Nanobody substitutions against archaeal elongation factor 1-beta

This site on elongation factor 1-beta, from a Euryarchaeota archaeon, places greasy loop side chains near acidic groups and polar backbone. A binder must cover the former without leaving the latter stripped of water and unpaired. All structures and outcomes here are computed predictions, untested by experiment.

Target sequence: MGSVAVTFRVMPDDPETDLERLKSRIRERLTGSLRDLREQPVAFGLTAILAVALVSDAEGGSDRLEETLAAIPGVGSVETIDVTLV

Starting nanobody: EVQLVESGGGLVQPGGSLTLSCAASGFTVSNYLMAWYRQAPGKKRELVAGIYLSDSLRYMDSVKGRFTISRDNAKNSVYLQMNSLRAEDTAVYYCATMLLARIGGRGGLIELWGQGTLVTVSS

Predicted complex (target, then binder):
Amino acid sequence: MGSVAVTFRVMPDDPETDLERLKSRIRERLTGSLRDLREQPVAFGLTAILAVALVSDAEGGSDRLEETLAAIPGVGSVETIDVTLV
Amino acid sequence: EVQLVESGGGLVQPGGSLTLSCAASGFTVSNYLMAWYRQAPGKKRELVAGIYLSDSLRYMDSVKGRFTISRDNAKNSVYLQMNSLRAEDTAVYYCATMLLARIGGRGGLIELWGQGTLVTVSS
């Protein structure tokens, strides 16, 4: 497999997190891989960010991006919610 | 086997106080957001108070200064201390959280709600 499109759900740790700044941080950390960012309102006053990235299957590329996203200040959790061959 | 159980509701006079308790089982309360919601007859369920992963506290405007949310990790419980109660605080109060789960190998969000405890503020 060459490349897959992975959708991550990035949950803020606080309902008052500046979503535009968080999206900017995601763009910086996923430079070259990122293909789309969207907002997804969820419960409890939180809005998630859906990030679509192209990743290689080699050496756990999706796992590395997940760890990178989880390390961003203001992120409460990161989940992989979709994987699609491209 | 995850569960939230509320207790402490009852009938109270205006100006009175109540402490609601929410006991969690199957997960650790300090690892998740914890919130109190309420629903009055004929109204939508509304957020009353929350403790988020940032440790920030959030309160709806009408309860600020009167209600306090807190967490006791040793008892795996969350509390809502309600002071200076008013008639408009009459509602069913729910403890709630959002858990992360794997469903079919994919990440998912599961809302977990207790059964609710009734608070009636009446003279």

Numbering runs sequentially along each chain, without an antibody scheme. Initially, binder Leu33, Ala35, Tyr37, Ala96, Met98 and Trp113 surround target Phe44. The binder's CDR2 loop meets target Asp13 to Pro15, and its CDR3 loop reaches target Glu79 to Asp82.

Would T97F make predicted binding worse or better?

Result: Far worse. Binder Thr97 only grazes target Phe44, yet with phenylalanine there the complex cannot be modelled reliably. The ring may crowd the base of CDR3.

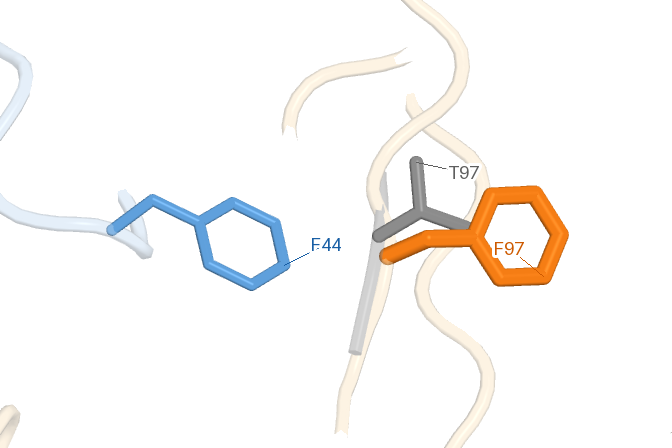
T97F near target Phe44, with the old side chain gray, the new one orange and target residues blue. Only one of the repeated predictions is pictured each time, with dashes for its possible hydrogen bonds; the text counts only contacts that most of the models share.

Is the target predicted to be held more firmly with S54K/R106N?

Result: No, about as firmly. Binder Ser54 hydrogen-bonds to target Asp13 and Asp14, whereas Lys54 bonds to the backbone of target Val75, perhaps compensating. Binder Arg106's salt bridge to target Asp82 disappears. The start remains the running best.

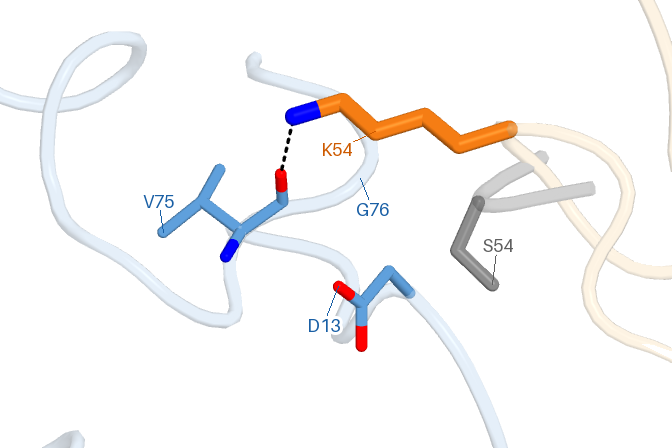
S54K with target Asp13, Val75 and Gly76, the old binder laid onto the new pose.

Any binding benefit from Y52F/R58L?

Result: None; it is a large predicted liability. Both original CDR2 residues rest against target Pro15, and binder Tyr52 also hydrogen-bonds to target Phe44's backbone. The candidate has no dependable placement. Losing the hydroxyl may matter, but neither substitution is isolated.

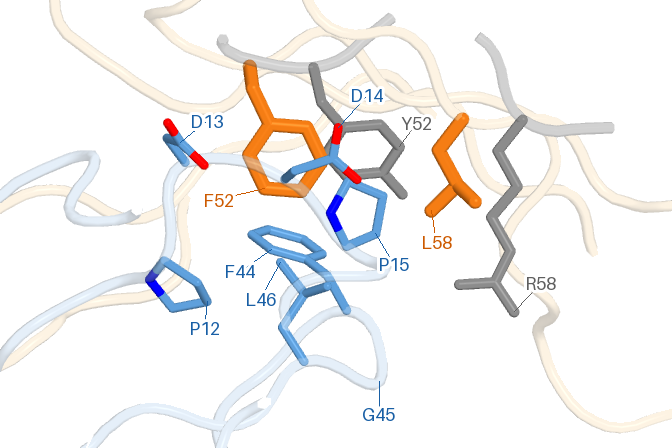
Y52F/R58L with target Pro15, Phe44 and Leu46.

Is the predicted effect of A96Y/M98I on affinity positive, negative or null?

Result: Strongly negative. Binder Ala96 and Met98 line the pocket for target Phe44, with Met98 also touching target Val42. The new arrangement is uncertain; added bulk or branching could deny Phe44 its space.

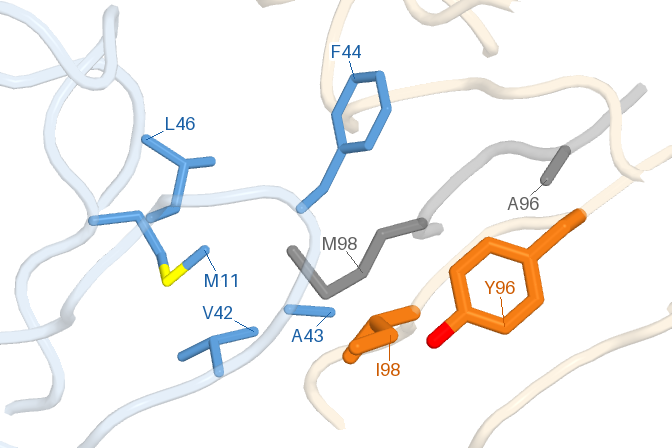
A96Y/M98I with target Val42 and Phe44.

How does L33W look for binding?

Result: Poor; predicted binding deteriorates. Leu33 in the binder's CDR1 lies against target Phe44 and Leu46. Tryptophan yields no trustworthy complex and, though hydrophobic, is probably too large here.

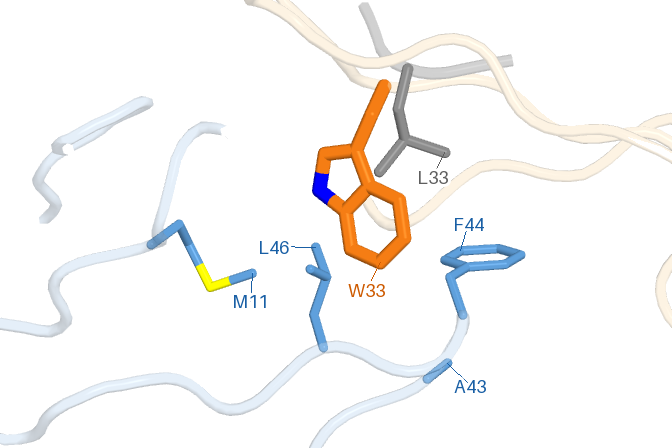
L33W with target Phe44 and Leu46.

Hypothetically, would T97L/M98Y make this binder worse or better?

Result: Much worse, by prediction. Binder Thr97 skims target Phe44 and binder Met98 presses against it, but their replacements cannot be placed with confidence. Crowding is again plausible, from either substitution.

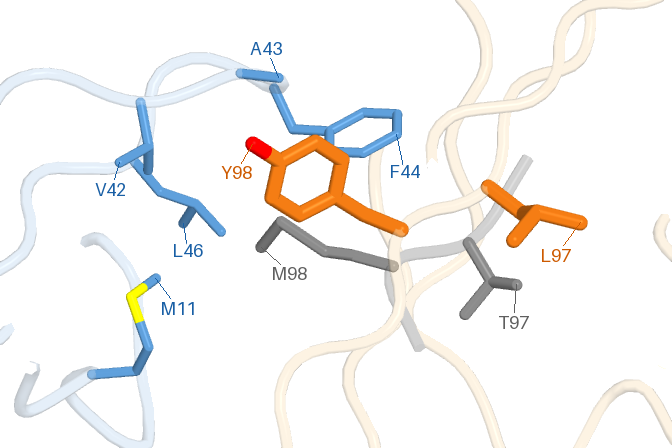
T97L/M98Y with target Met11, Val42 and Phe44.

Does S56P give a firmer predicted hold than the running best?

Result: No, a far weaker one. Binder Ser56 hydrogen-bonds to target Asp14. Proline cannot donate that bond and restricts the backbone, either of which could explain why no convincing complex emerges.

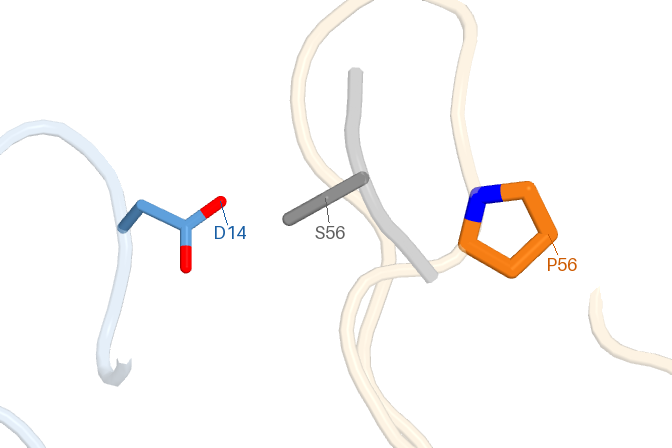
S56P with target Asp14, the candidate laid onto the earlier design's pose.

Does binding benefit from S54N/S56Y?

Result: No, it is a predicted liability. Both binder serines hydrogen-bond to target Asp14. The new contacts are unresolved, but larger side chains may fit poorly around that carboxylate.

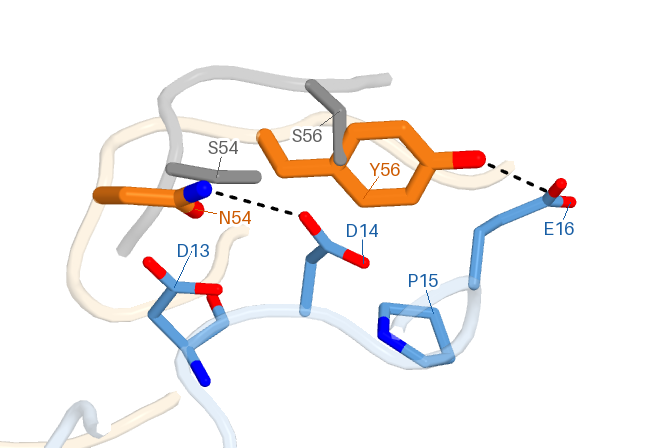
S54N/S56Y with target Asp13, Asp14 and Pro15.

Is R106N positive, negative or null for computed affinity?

Result: Essentially null. Binder Arg106's salt bridge to target Asp82 gives way to Asn106 touching target Ile81 and hydrogen-bonding to its backbone. The bridge appears dispensable, and the start stays the running best.

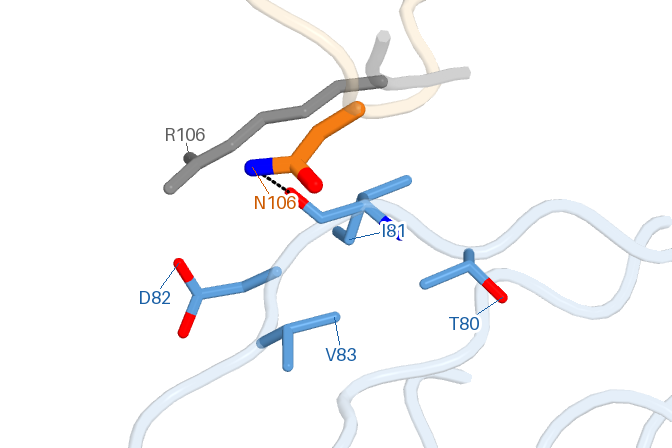
R106N with target Ile81 and Asp82.

What is the binding outlook for G108V?

Result: Promising; predicted binding improves. Like the glycine before it, binder Val108 only brushes target Arg9, while binder Glu111 loses contact with target Ala43. These contacts do not explain the gain; valine may stiffen CDR3. G108V joins the running best.

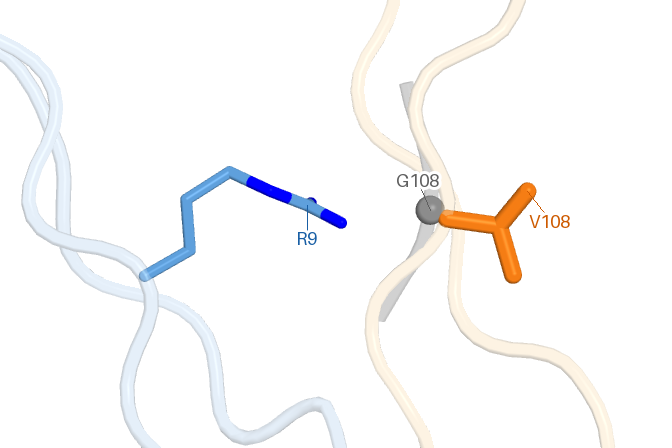
G108V with target Arg9.

Would adding L99V worsen or improve binding?

Result: It greatly worsens predicted binding. Binder Leu99 has no lasting target contact, and the valine candidate cannot be positioned reliably. Contacts offer no explanation, though leucine may support CDR3's shape.

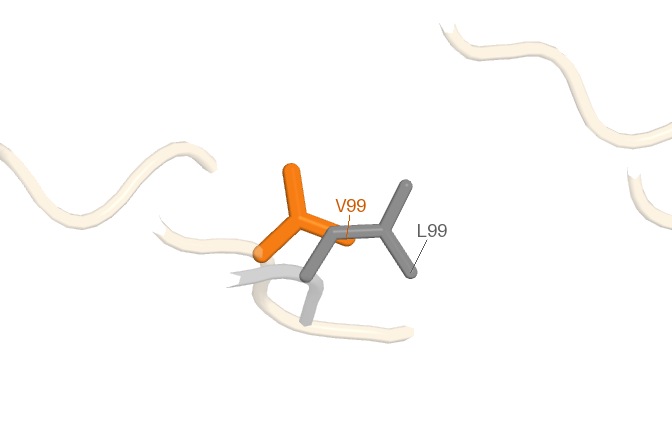
L99V, with no target residue close enough to draw.

Does L109K leave the target bound more firmly?

Result: No, about as firmly in the prediction. Binder Lys109 keeps leucine's contacts with target Arg9 and Val42 but brings like charge near Arg9. A new hydrogen bond from binder Tyr37 to target Phe44's backbone may offset that. The substitution is not kept.

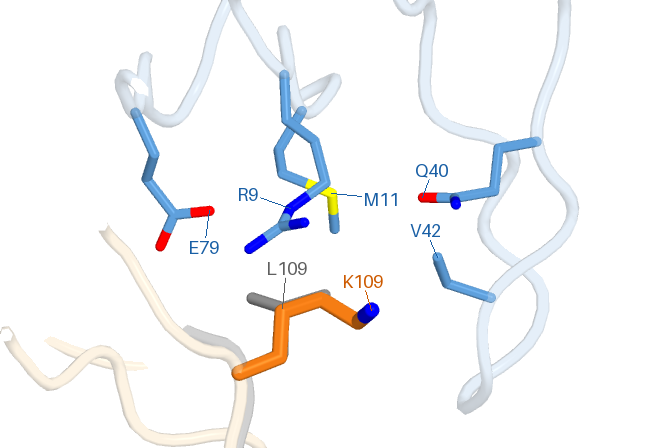
L109K with target Arg9, Val42 and Glu79.

Any gain from L53I/G107A?

Result: None; predicted binding suffers badly. Binder Leu53 touches target Asp13 and Gly76, and binder Gly107 pairs backbone to backbone with target Thr80. With no credible model of the new complex, either substitution could be responsible.

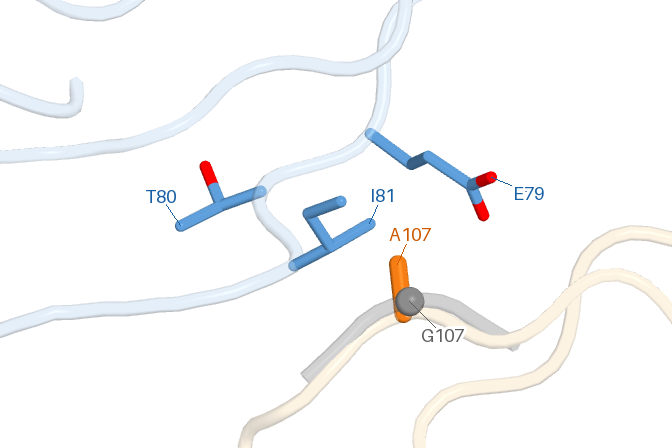
G107A with target Glu79, Thr80 and Ile81.

Is the expected effect of L109N on affinity positive, negative or null?

Result: Strongly positive. Where leucine lies against target Arg9 and Val42, binder Asn109 hydrogen-bonds to target Ser77 and Glu79. A short amide seems to suit this polar strand better than leucine or lysine. Elsewhere, binder Tyr37 and Arg58 gain bonds to the backbone of target Phe44 and Gly45 respectively, and binder Leu47 joins the pocket. The running best now carries G108V/L109N.

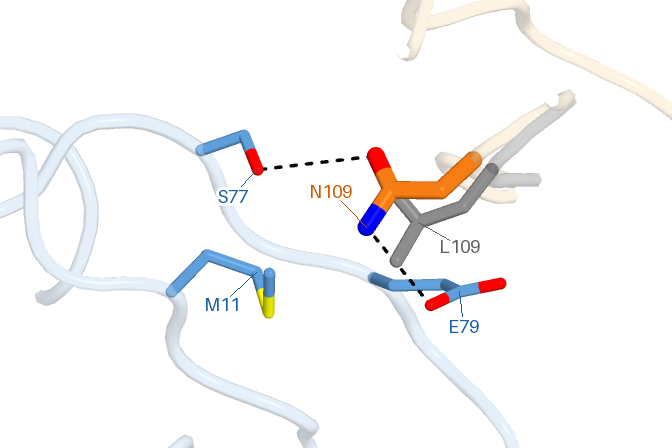
L109N with target Met11, Ser77 and Glu79, the old binder laid onto the new pose.

How does Y52D look?

Result: Very poor; predicted binding deteriorates sharply. Binder Tyr52 spans target Pro15 and Leu46 while bonding to target Phe44's backbone. Aspartate leaves the placement uncertain, plausibly because it lacks that reach and brings negative charge toward an acidic loop.

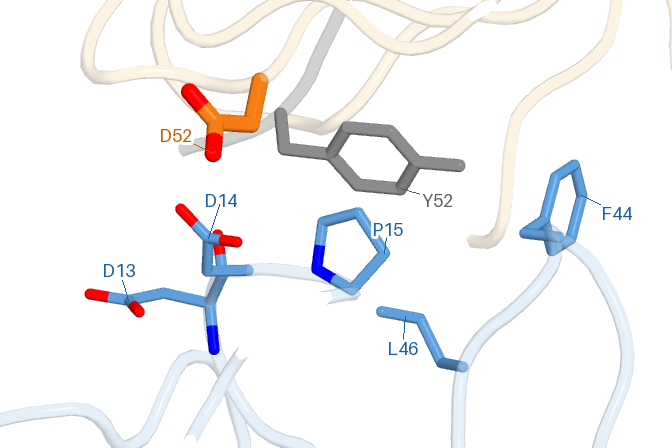
Y52D with target Asp14, Pro15, Phe44 and Leu46, the candidate laid onto the earlier design's pose.

Would S54M make modelled binding worse or better?

Result: Worse. Binder Ser54 hydrogen-bonds to target Asp13 and Asp14, whereas Met54 scarcely reaches Asp13. Unlike lysine earlier, methionine finds no replacement bond, which may explain the difference.

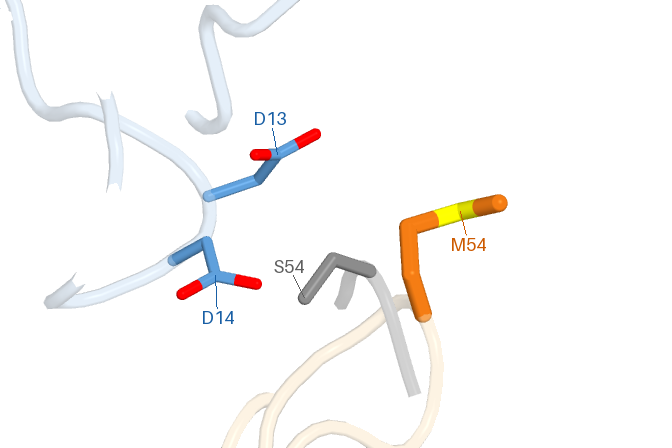
S54M with target Asp13 and Asp14.

Is L100N/G107R predicted to hold the target more firmly than the running best does?

Result: Yes, more firmly. Binder Asn100 keeps leucine's contact with target Ser77 and adds a hydrogen bond to target Val78's backbone. Binder Arg107 retains glycine's backbone pairing with target Thr80, and now touches target Glu66, bonding to it through its own backbone. Binder Asn109 loses its bond to target Ser77. Neither substitution can be credited alone, and both are kept.

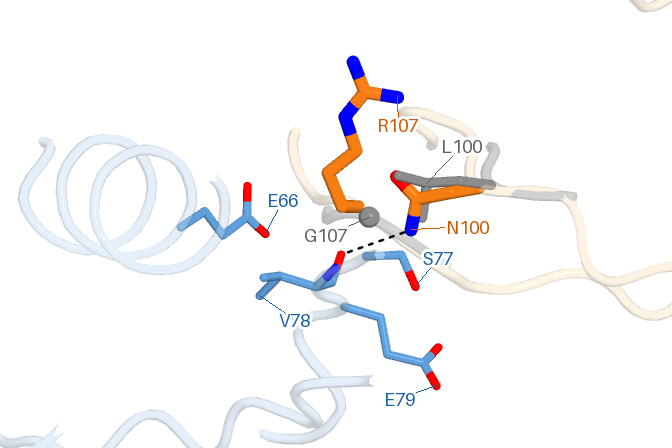
L100N/G107R with target Glu66, Ser77 and Val78.

The best design overall carries L100N/G107R/G108V/L109N and is predicted to bind far better than the start.

Final sequence: EVQLVESGGGLVQPGGSLTLSCAASGFTVSNYLMAWYRQAPGKKRELVAGIYLSDSLRYMDSVKGRFTISRDNAKNSVYLQMNSLRAEDTAVYYCATMLNARIGGRRVNIELWGQGTLVTVSS

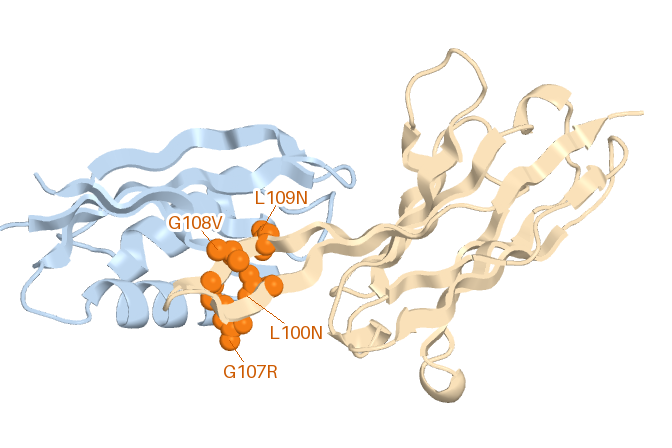
The whole final complex, target pale blue and binder pale orange, with side chains that differ from the start as orange spheres.

The predictions favor a close-fitting, largely hydrophobic pocket for target Phe44, built from binder Leu33, Ala35, Tyr37, Leu47, Ala96 and Met98. In the binder's CDR2, they favor tyrosine at 52, offering both ring and hydroxyl, and small hydrogen-bond donors at 54 and 56 facing target Asp14.

Along the target strand from Ser77 to Thr80, they favor polar partners, most clearly binder Asn109, with Asn100 and Arg107 supported as a pair. Valine is preferred to glycine at binder position 108, while a salt bridge from 106 appears optional. On the binder, they advise against extra bulk in or beside the pocket, proline at 56, aspartate at 52, methionine at 54, and assuming that residues with little target contact, such as Thr97 and Leu99, are free to change.